Designing a nanobody against the ArsD repressor

A proline in a short helix, with leucine, valine and glutamine side chains around it, marks the site on the arsenical resistance operon transcriptional repressor ArsD, from Lentisphaerota, where this nanobody is modelled. Nothing here is measured in a lab: both the structures and the effects of edits are computed predictions.

Target sequence, possibly one domain of the protein: MKTLKIYDPPMCCSTGVCGPSVNSELVSFAGTVNGLKKAGINVERYNLSQQPQAFVMNPEVQRFLKEKGQQGLPIIFFNDDVAFEGRYPSRQELLDIVNIDSFPSENCKCKEGSKCCSGN

Starting nanobody: EVQLQASGGGLVQPGGSLRLSCAASGIPIRENTMSWYRQAPGKQREVVATIFSNGLIVYQDSVEGRFTISRDMAKNTVYLQMNSLKPEDTAVYFCNAFDEDEPSQQYWGQGTQVTVSS

Backbone model:
Amino acid sequence: MKTLKIYDPPMCCSTGVCGPSVNSELVSFAGTVNGLKKAGINVERYNLSQQPQAFVMNPEVQRFLKEKGQQGLPIIFFNDDVAFEGRYPSRQELLDIVNIDSFPSENCKCKEGSKCCSGN
Amino acid sequence: EVQLQASGGGLVQPGGSLRLSCAASGIPIRENTMSWYRQAPGKQREVVATIFSNGLIVYQDSVEGRFTISRDMAKNTVYLQMNSLKPEDTAVYFCNAFDEDEPSQQYWGQGTQVTVSS
């Protein structure tokens, strides 16, 4: 079973919208994670201020905190291997790591003027 | 046998202060993750403040700047200094010890009631 485990730094919410501040990186990441959940990826997501016990329950995370402190977060695992540290991956980086090519609504052939393939 | 005894709750006016204490026996607080949780009526229990074995301290956003968690290693006791108290802080407060060597084991103290009202 494919499992993504995400350990966030302290934050009030994982959506990137907390009071007057908006973190567009976190908003984008939360959207990608939600898509992965809908595609059947098992996702566990914890933040240090709200789920501190999860950080202690994983010996690799506990050691990471001891060595790097909270400034080294996030740390992200795929199937118990570290996939990313210190930054949030892009949508494509996440898709590549979990090897999901079957997002059915995003599979289109690009043609001039089409919006479905307008990425750069 | 691990025991956590929480005390220091009471009734206080808005803007007031309380200091909660959690005396631990059977488990060294220095080597474990210690937390204060609270549960208001009709709400889920939530973590308020945590101090990890390495000394890292993390607070819930709503209490940061007002609450201070600390440890007295000689007394094996964890404290929660609560300043600038608000009616929204009204809850039963619990201390928690999480055994870092046995991750499925955690220990809870009995709750102490904090009531903030005019």

Numbering runs sequentially along each chain and follows no antibody scheme. Every edit is to the binder, and each candidate is built from and compared with the best design so far.

Candidate 1. What does leucine 56 to phenylalanine do in CDR2, where the leucine rests against the target's Gln70? Result: The candidate is predicted to bind far worse and is dropped. It has no reliable pose, perhaps because a rigid ring does not match the space that leucine fills.

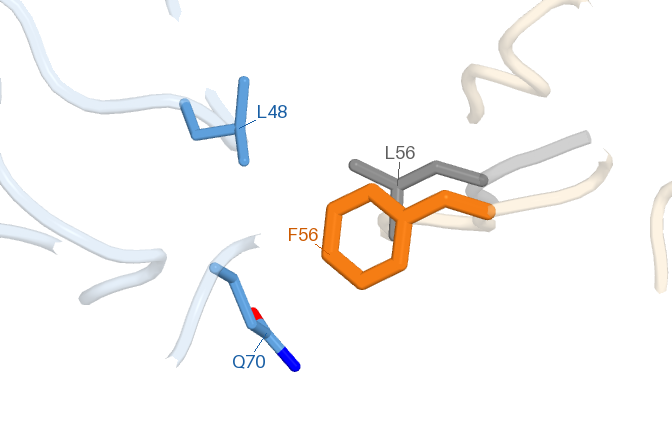
Leucine 56 to phenylalanine near the target's Leu48 and Gln70, with the old side chain gray, the new one orange and target residues blue. Here and below, any dashes link polar atoms that lie close in one sampled model; the text goes by what most predictions agree on, which may be fewer bonds.

Candidate 2. What happens with asparagine 54 to serine plus valine 58 to glycine, both in CDR2? The asparagine grazes the target's Leu65 and Lys66, and the valine lies against its Leu48 and Ser49. Result: The pair is predicted to be severely damaging and is discarded. The placement becomes uncertain. Losing valine's packing may matter, but the two effects cannot be separated.

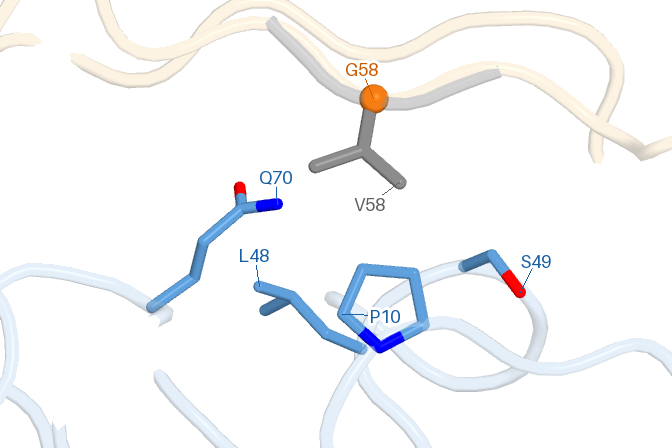
Valine 58 to glycine, laid onto the earlier design's pose, with the target's Pro10, Leu48, Ser49 and Gln70.

Candidate 3. How does leucine 56 to tyrosine fare, putting a hydroxyl-bearing ring where leucine meets the target's Gln70? Result: This is a poorer predicted binder, though less drastically than with phenylalanine, and leucine stays. Again no dependable pose emerges, suggesting that aromatic shapes suit this spot poorly.

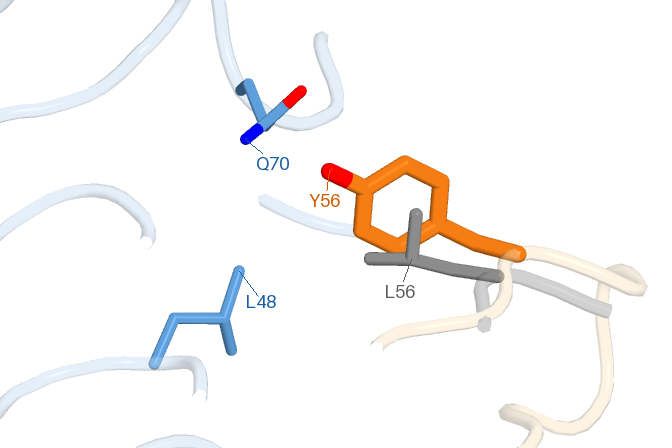
Leucine 56 to tyrosine beside the target's Leu48 and Gln70.

Candidate 4. What comes of threonine 33 to methionine in CDR1 with threonine 50 to tryptophan in CDR2? These threonines touch the target's Val56 and Pro52, respectively. Result: Predicted binding is much worse, and neither edit is kept. The complex cannot be placed with confidence. Both side chains grow, so either could be crowding the interface.

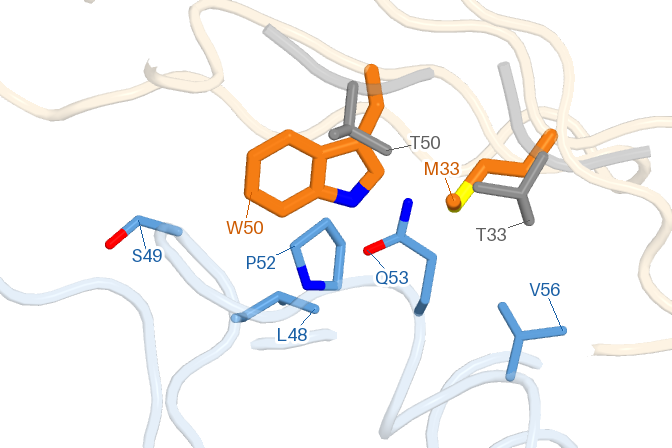
Threonine 50 to tryptophan and threonine 33 to methionine, with the target's Leu48, Ser49, Pro52, Gln53 and Val56.

Candidate 5. What does threonine 50 to tryptophan do alone, at the contact with the target's Pro52? Result: It is predicted to be highly damaging and is set aside. Tryptophan is enough to unsettle the pose, probably because its double ring needs more room than the proline leaves. Methionine's own effect in the previous pair remains unknown.

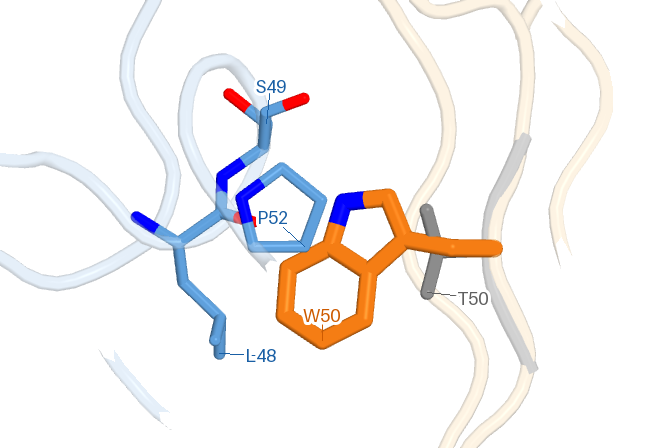
Threonine 50 to tryptophan, laid onto the earlier design's pose, with the target's Leu48, Ser49 and Pro52.

Candidate 6. How does phenylalanine 52 to tyrosine affect a CDR2 ring that sits against the target's Leu48, Pro52 and Val56? Result: The edit is predicted to be tolerated, with no real gain, so phenylalanine remains. Tyrosine keeps those contacts and hydrogen-bonds to the backbone of Leu48, while the binder's Thr33 loses its packing on Val56. The gain and loss may cancel; a new hydrogen bond also has to repay the cost of displacing water.

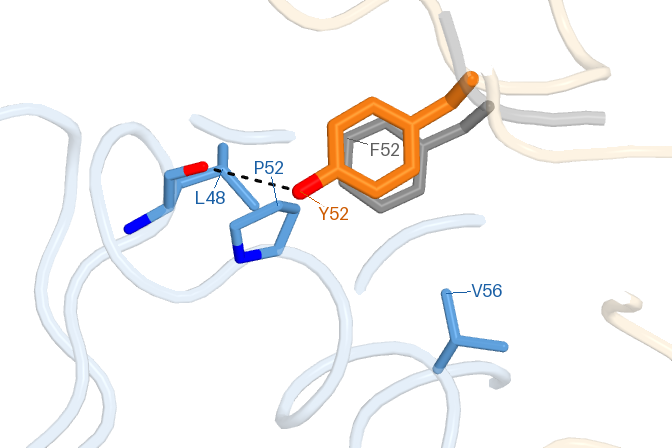
Phenylalanine 52 to tyrosine among the target's Leu48, Pro52 and Val56.

Candidate 7. What follows from tyrosine 59 to aspartate, at a CDR2 position that only brushes the target's Ser49? Result: Predicted binding is about the same, and the edit is not adopted. Aspartate makes the same faint contact, so this side chain probably contributes little to the interface.

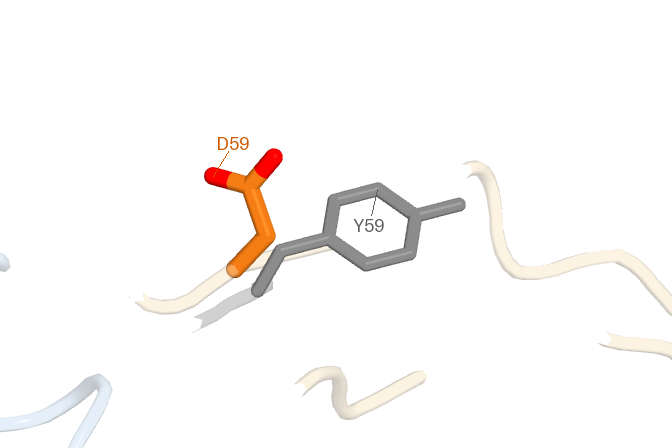
Tyrosine 59 to aspartate, with no target residue close enough to draw.

Candidate 8. What about threonine 50 to isoleucine, which keeps a branched side chain against the target's Pro52? Result: The candidate is a far poorer predicted binder and is rejected. No trustworthy pose is found. Isoleucine is only modestly larger, so either the space is very tight or threonine's hydroxyl matters.

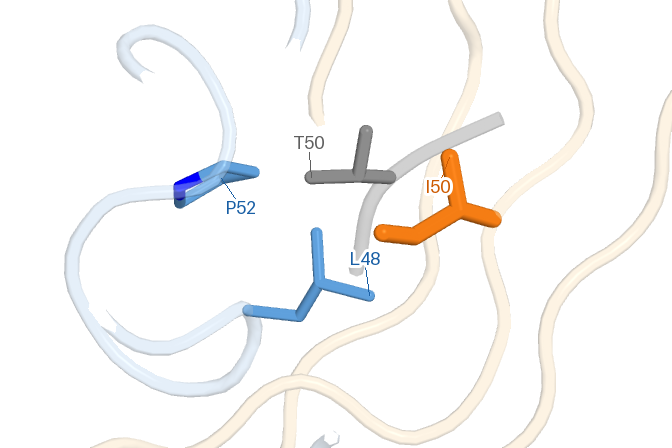
Threonine 50 to isoleucine near the target's Leu48 and Pro52.

Candidate 9. What do proline 28 to threonine and glutamate 31 to threonine do in CDR1, where neither original residue steadily touches the target? Result: The pair is predicted to be advantageous and becomes the best design so far. Neither threonine makes a steady contact, and the binder's Thr33 loses its packing on the target's Val56, so contacts do not explain the gain. Loop shape or charge might, but neither edit can be credited alone.

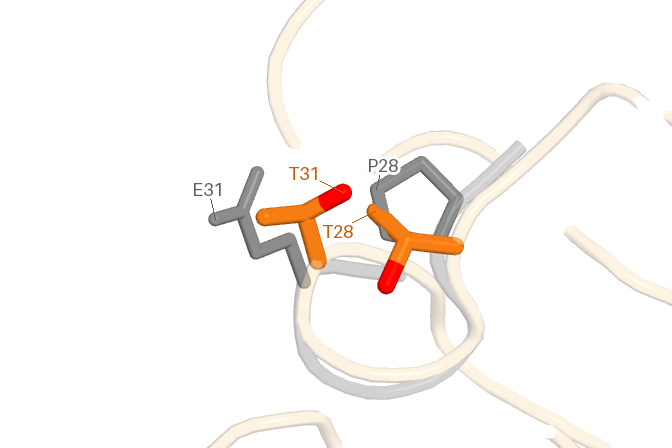
Proline 28 to threonine and glutamate 31 to threonine, with no target residue close enough to draw.

Candidate 10. How does leucine 56 to valine fare, now that the leucine only skims the target's Leu48, Leu65 and Gln70? Result: It is predicted to bind much worse and is dropped. The pose is unreliable. With a shorter side chain faring poorly as well as the rings, leucine's particular shape seems to matter, although its light contacts do not show why.

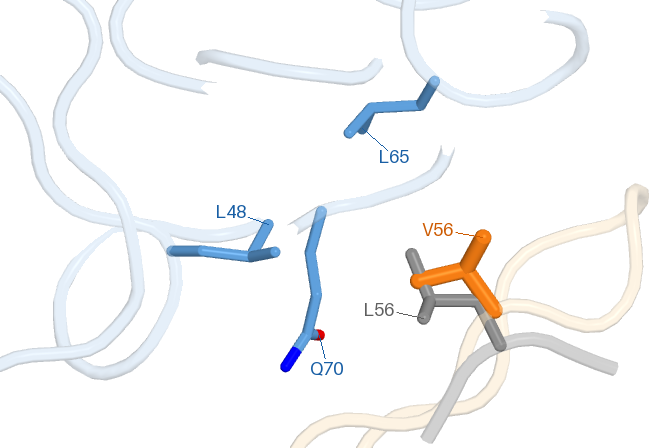
Leucine 56 to valine with the target's Leu48, Leu65 and Gln70.

Candidate 11. What does leucine 56 to phenylalanine do alongside the new CDR1, with leucine lightly touching those same three target residues? Result: A large loss is predicted, and leucine is retained. The placement is again uncertain, so the apparent mismatch of the ring persists in this background.

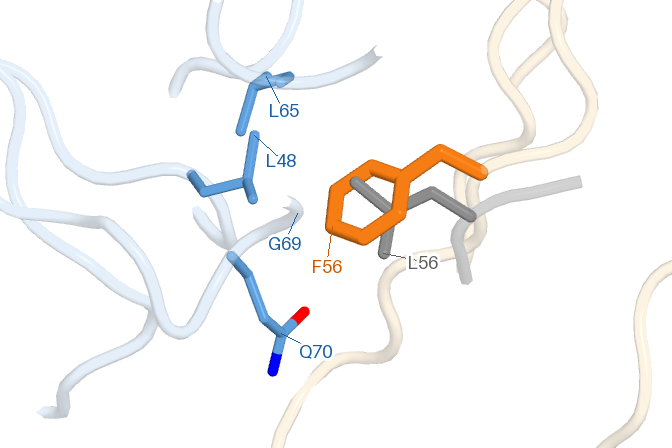
Leucine 56 to phenylalanine with the target's Leu48, Leu65, Gly69 and Gln70.

Candidate 12. What happens with serine 53 to alanine in CDR2 and glutamine 106 to glutamate in CDR3? The serine has no steady target contact, while the glutamine hydrogen-bonds to the target's Gln53. Result: This is a poorer predicted binder and is not kept. Glutamate preserves the hydrogen bond and alanine makes no steady contact, leaving the decline unexplained. The added charge or the missing hydroxyl could be responsible.

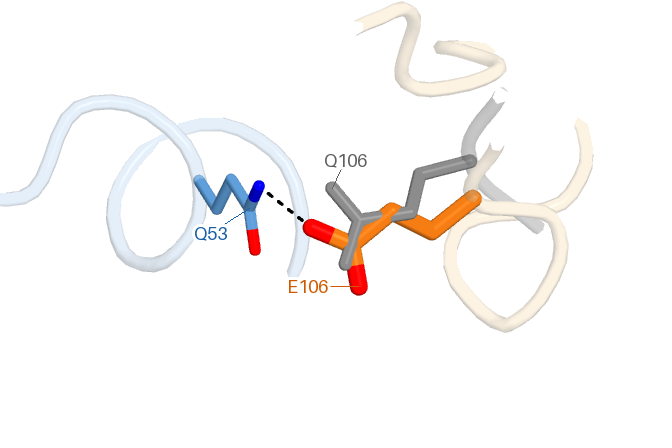
Glutamine 106 to glutamate beside the target's Gln53.

Candidate 13. How does serine 53 to histidine play out, given that this serine has no lasting contact with the target? Result: The edit is predicted to be very damaging and is discarded. No convincing pose remains. The serine may help shape CDR2, which would fit the alanine candidate too, but contacts offer no evidence for this.

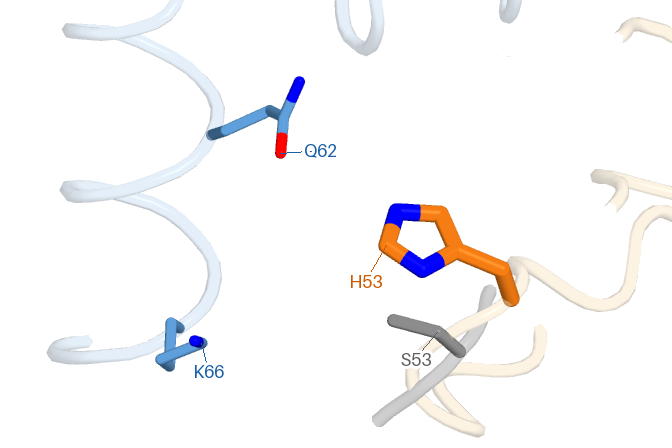
Serine 53 to histidine near the target's Gln62 and Lys66.

Candidate 14. What does valine 58 to tyrosine do, where valine now nestles against the target's Pro10, Leu48 and Ser49? Result: The candidate is predicted to bind far worse, so valine stays. The pose is doubtful. Taken with the earlier glycine-containing pair, this suggests a niche sized for a compact hydrophobic side chain.

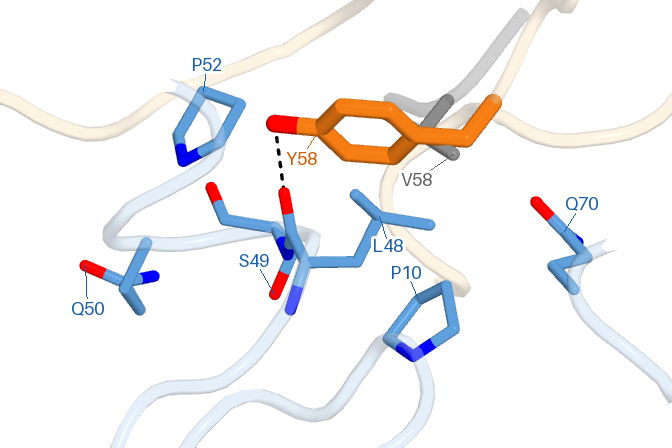
Valine 58 to tyrosine with the target's Pro10, Leu48, Ser49, Gln50, Pro52 and Gln70.

Candidate 15. What comes of asparagine 54 to phenylalanine, where asparagine just reaches the target's Leu65 and Lys66? Result: This is a better predicted binder and takes over as the best design so far. The ring packs against both residues, and the binder's Leu56 also settles onto Leu65. Leucine and the hydrocarbon stem of lysine likely offer a nonpolar surface that a ring covers better than a small amide.

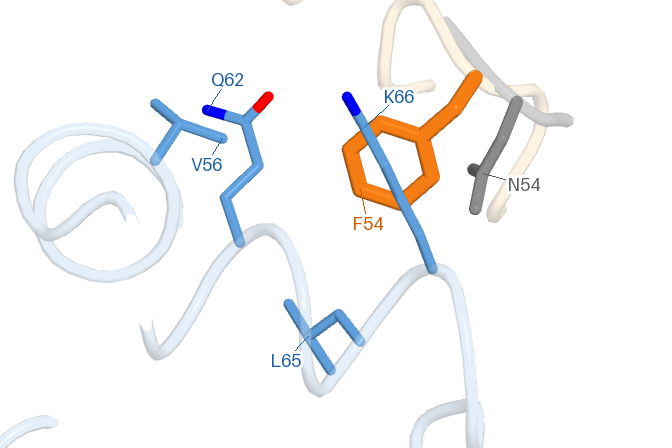
Asparagine 54 to phenylalanine with the target's Val56, Gln62, Leu65 and Lys66.

Candidate 16. How does threonine 33 to leucine fare in CDR1, where threonine now makes only glancing contact with the target's Val56? Result: The edit is predicted to be advantageous and is carried forward. Leucine lies against both Pro52 and Val56 of the target, and the binder's Glu100 gains a hydrogen bond to the target's Gln62. The longer nonpolar side chain probably fills space that threonine left open.

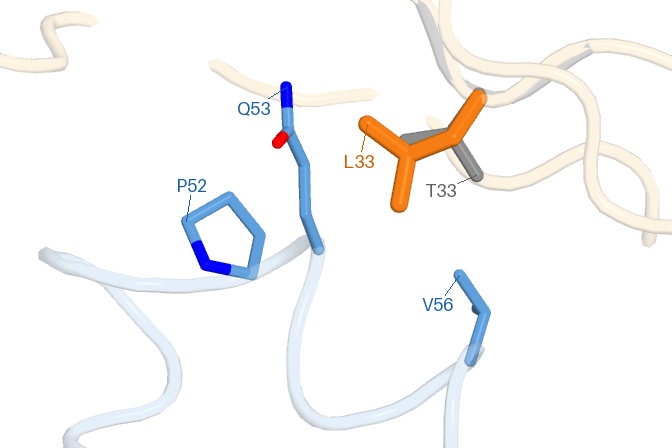
Threonine 33 to leucine with the target's Pro52, Gln53 and Val56.

Candidate 17. What does phenylalanine 98 to leucine do in CDR3, where the ring covers the target's Gln53, Val56 and Met57? Result: It is predicted to be tolerated but brings no clear benefit, and phenylalanine is kept. Leucine retains Gln53 and Val56 but loses Met57, while the binder's Leu33 and Phe52 lose their packing on the target's Pro52. The remaining nonpolar contact apparently suffices.

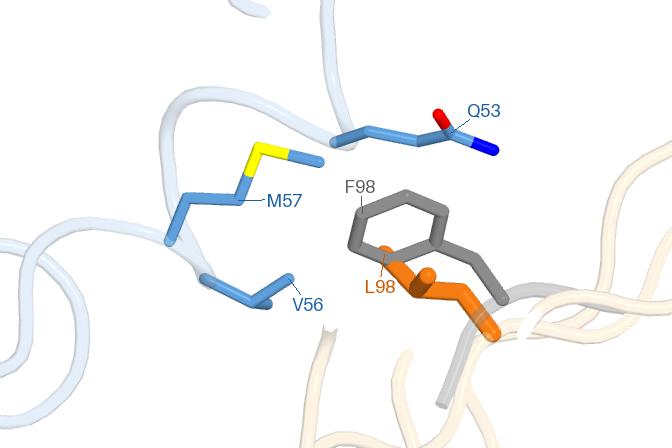
Phenylalanine 98 to leucine with the target's Gln53, Val56 and Met57.

The best design overall is candidate 16, which carries Thr28, Thr31, Leu33 and Phe54. It is predicted to bind far better than the starting nanobody, with a confidently modelled interface.

Final nanobody: EVQLQASGGGLVQPGGSLRLSCAASGITIRTNLMSWYRQAPGKQREVVATIFSFGLIVYQDSVEGRFTISRDMAKNTVYLQMNSLKPEDTAVYFCNAFDEDEPSQQYWGQGTQVTVSS

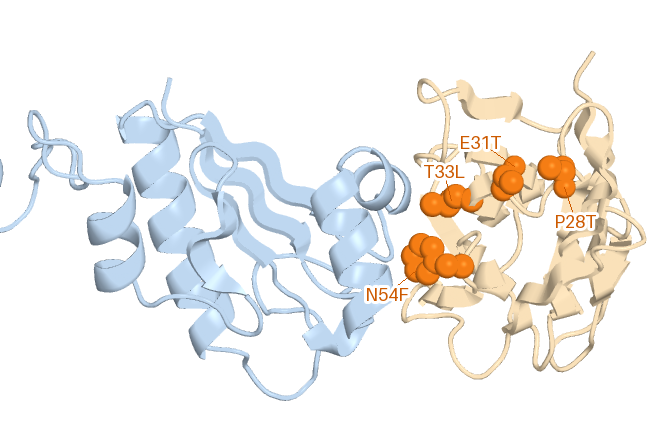
The whole final complex, with the target pale blue, the binder pale orange and side chains that differ from the start as orange spheres.

For this target, the predictions favor nonpolar cover over its Leu48, Pro52, Val56 and Leu65. On the binder, that means leucine at 33, an aromatic ring at 52, phenylalanine at 54, and phenylalanine or leucine at 98. Polar contacts complete the modelled interface: the binder's Asn96 and Gln106 hydrogen-bond to the target's Gln53, and its Glu100 to the target's Gln62. The threonine pair at binder positions 28 and 31 is also favored, for reasons the contacts leave open.

The predictions also favor leaving the binder's Thr50, Ser53, Leu56 and Val58 alone. They disfavor larger side chains at 50, histidine at 53, aromatic rings or valine at 56, and tyrosine at 58. Added bulk is predicted to pay where a loose contact can grow into nonpolar packing, as at 33 and 54.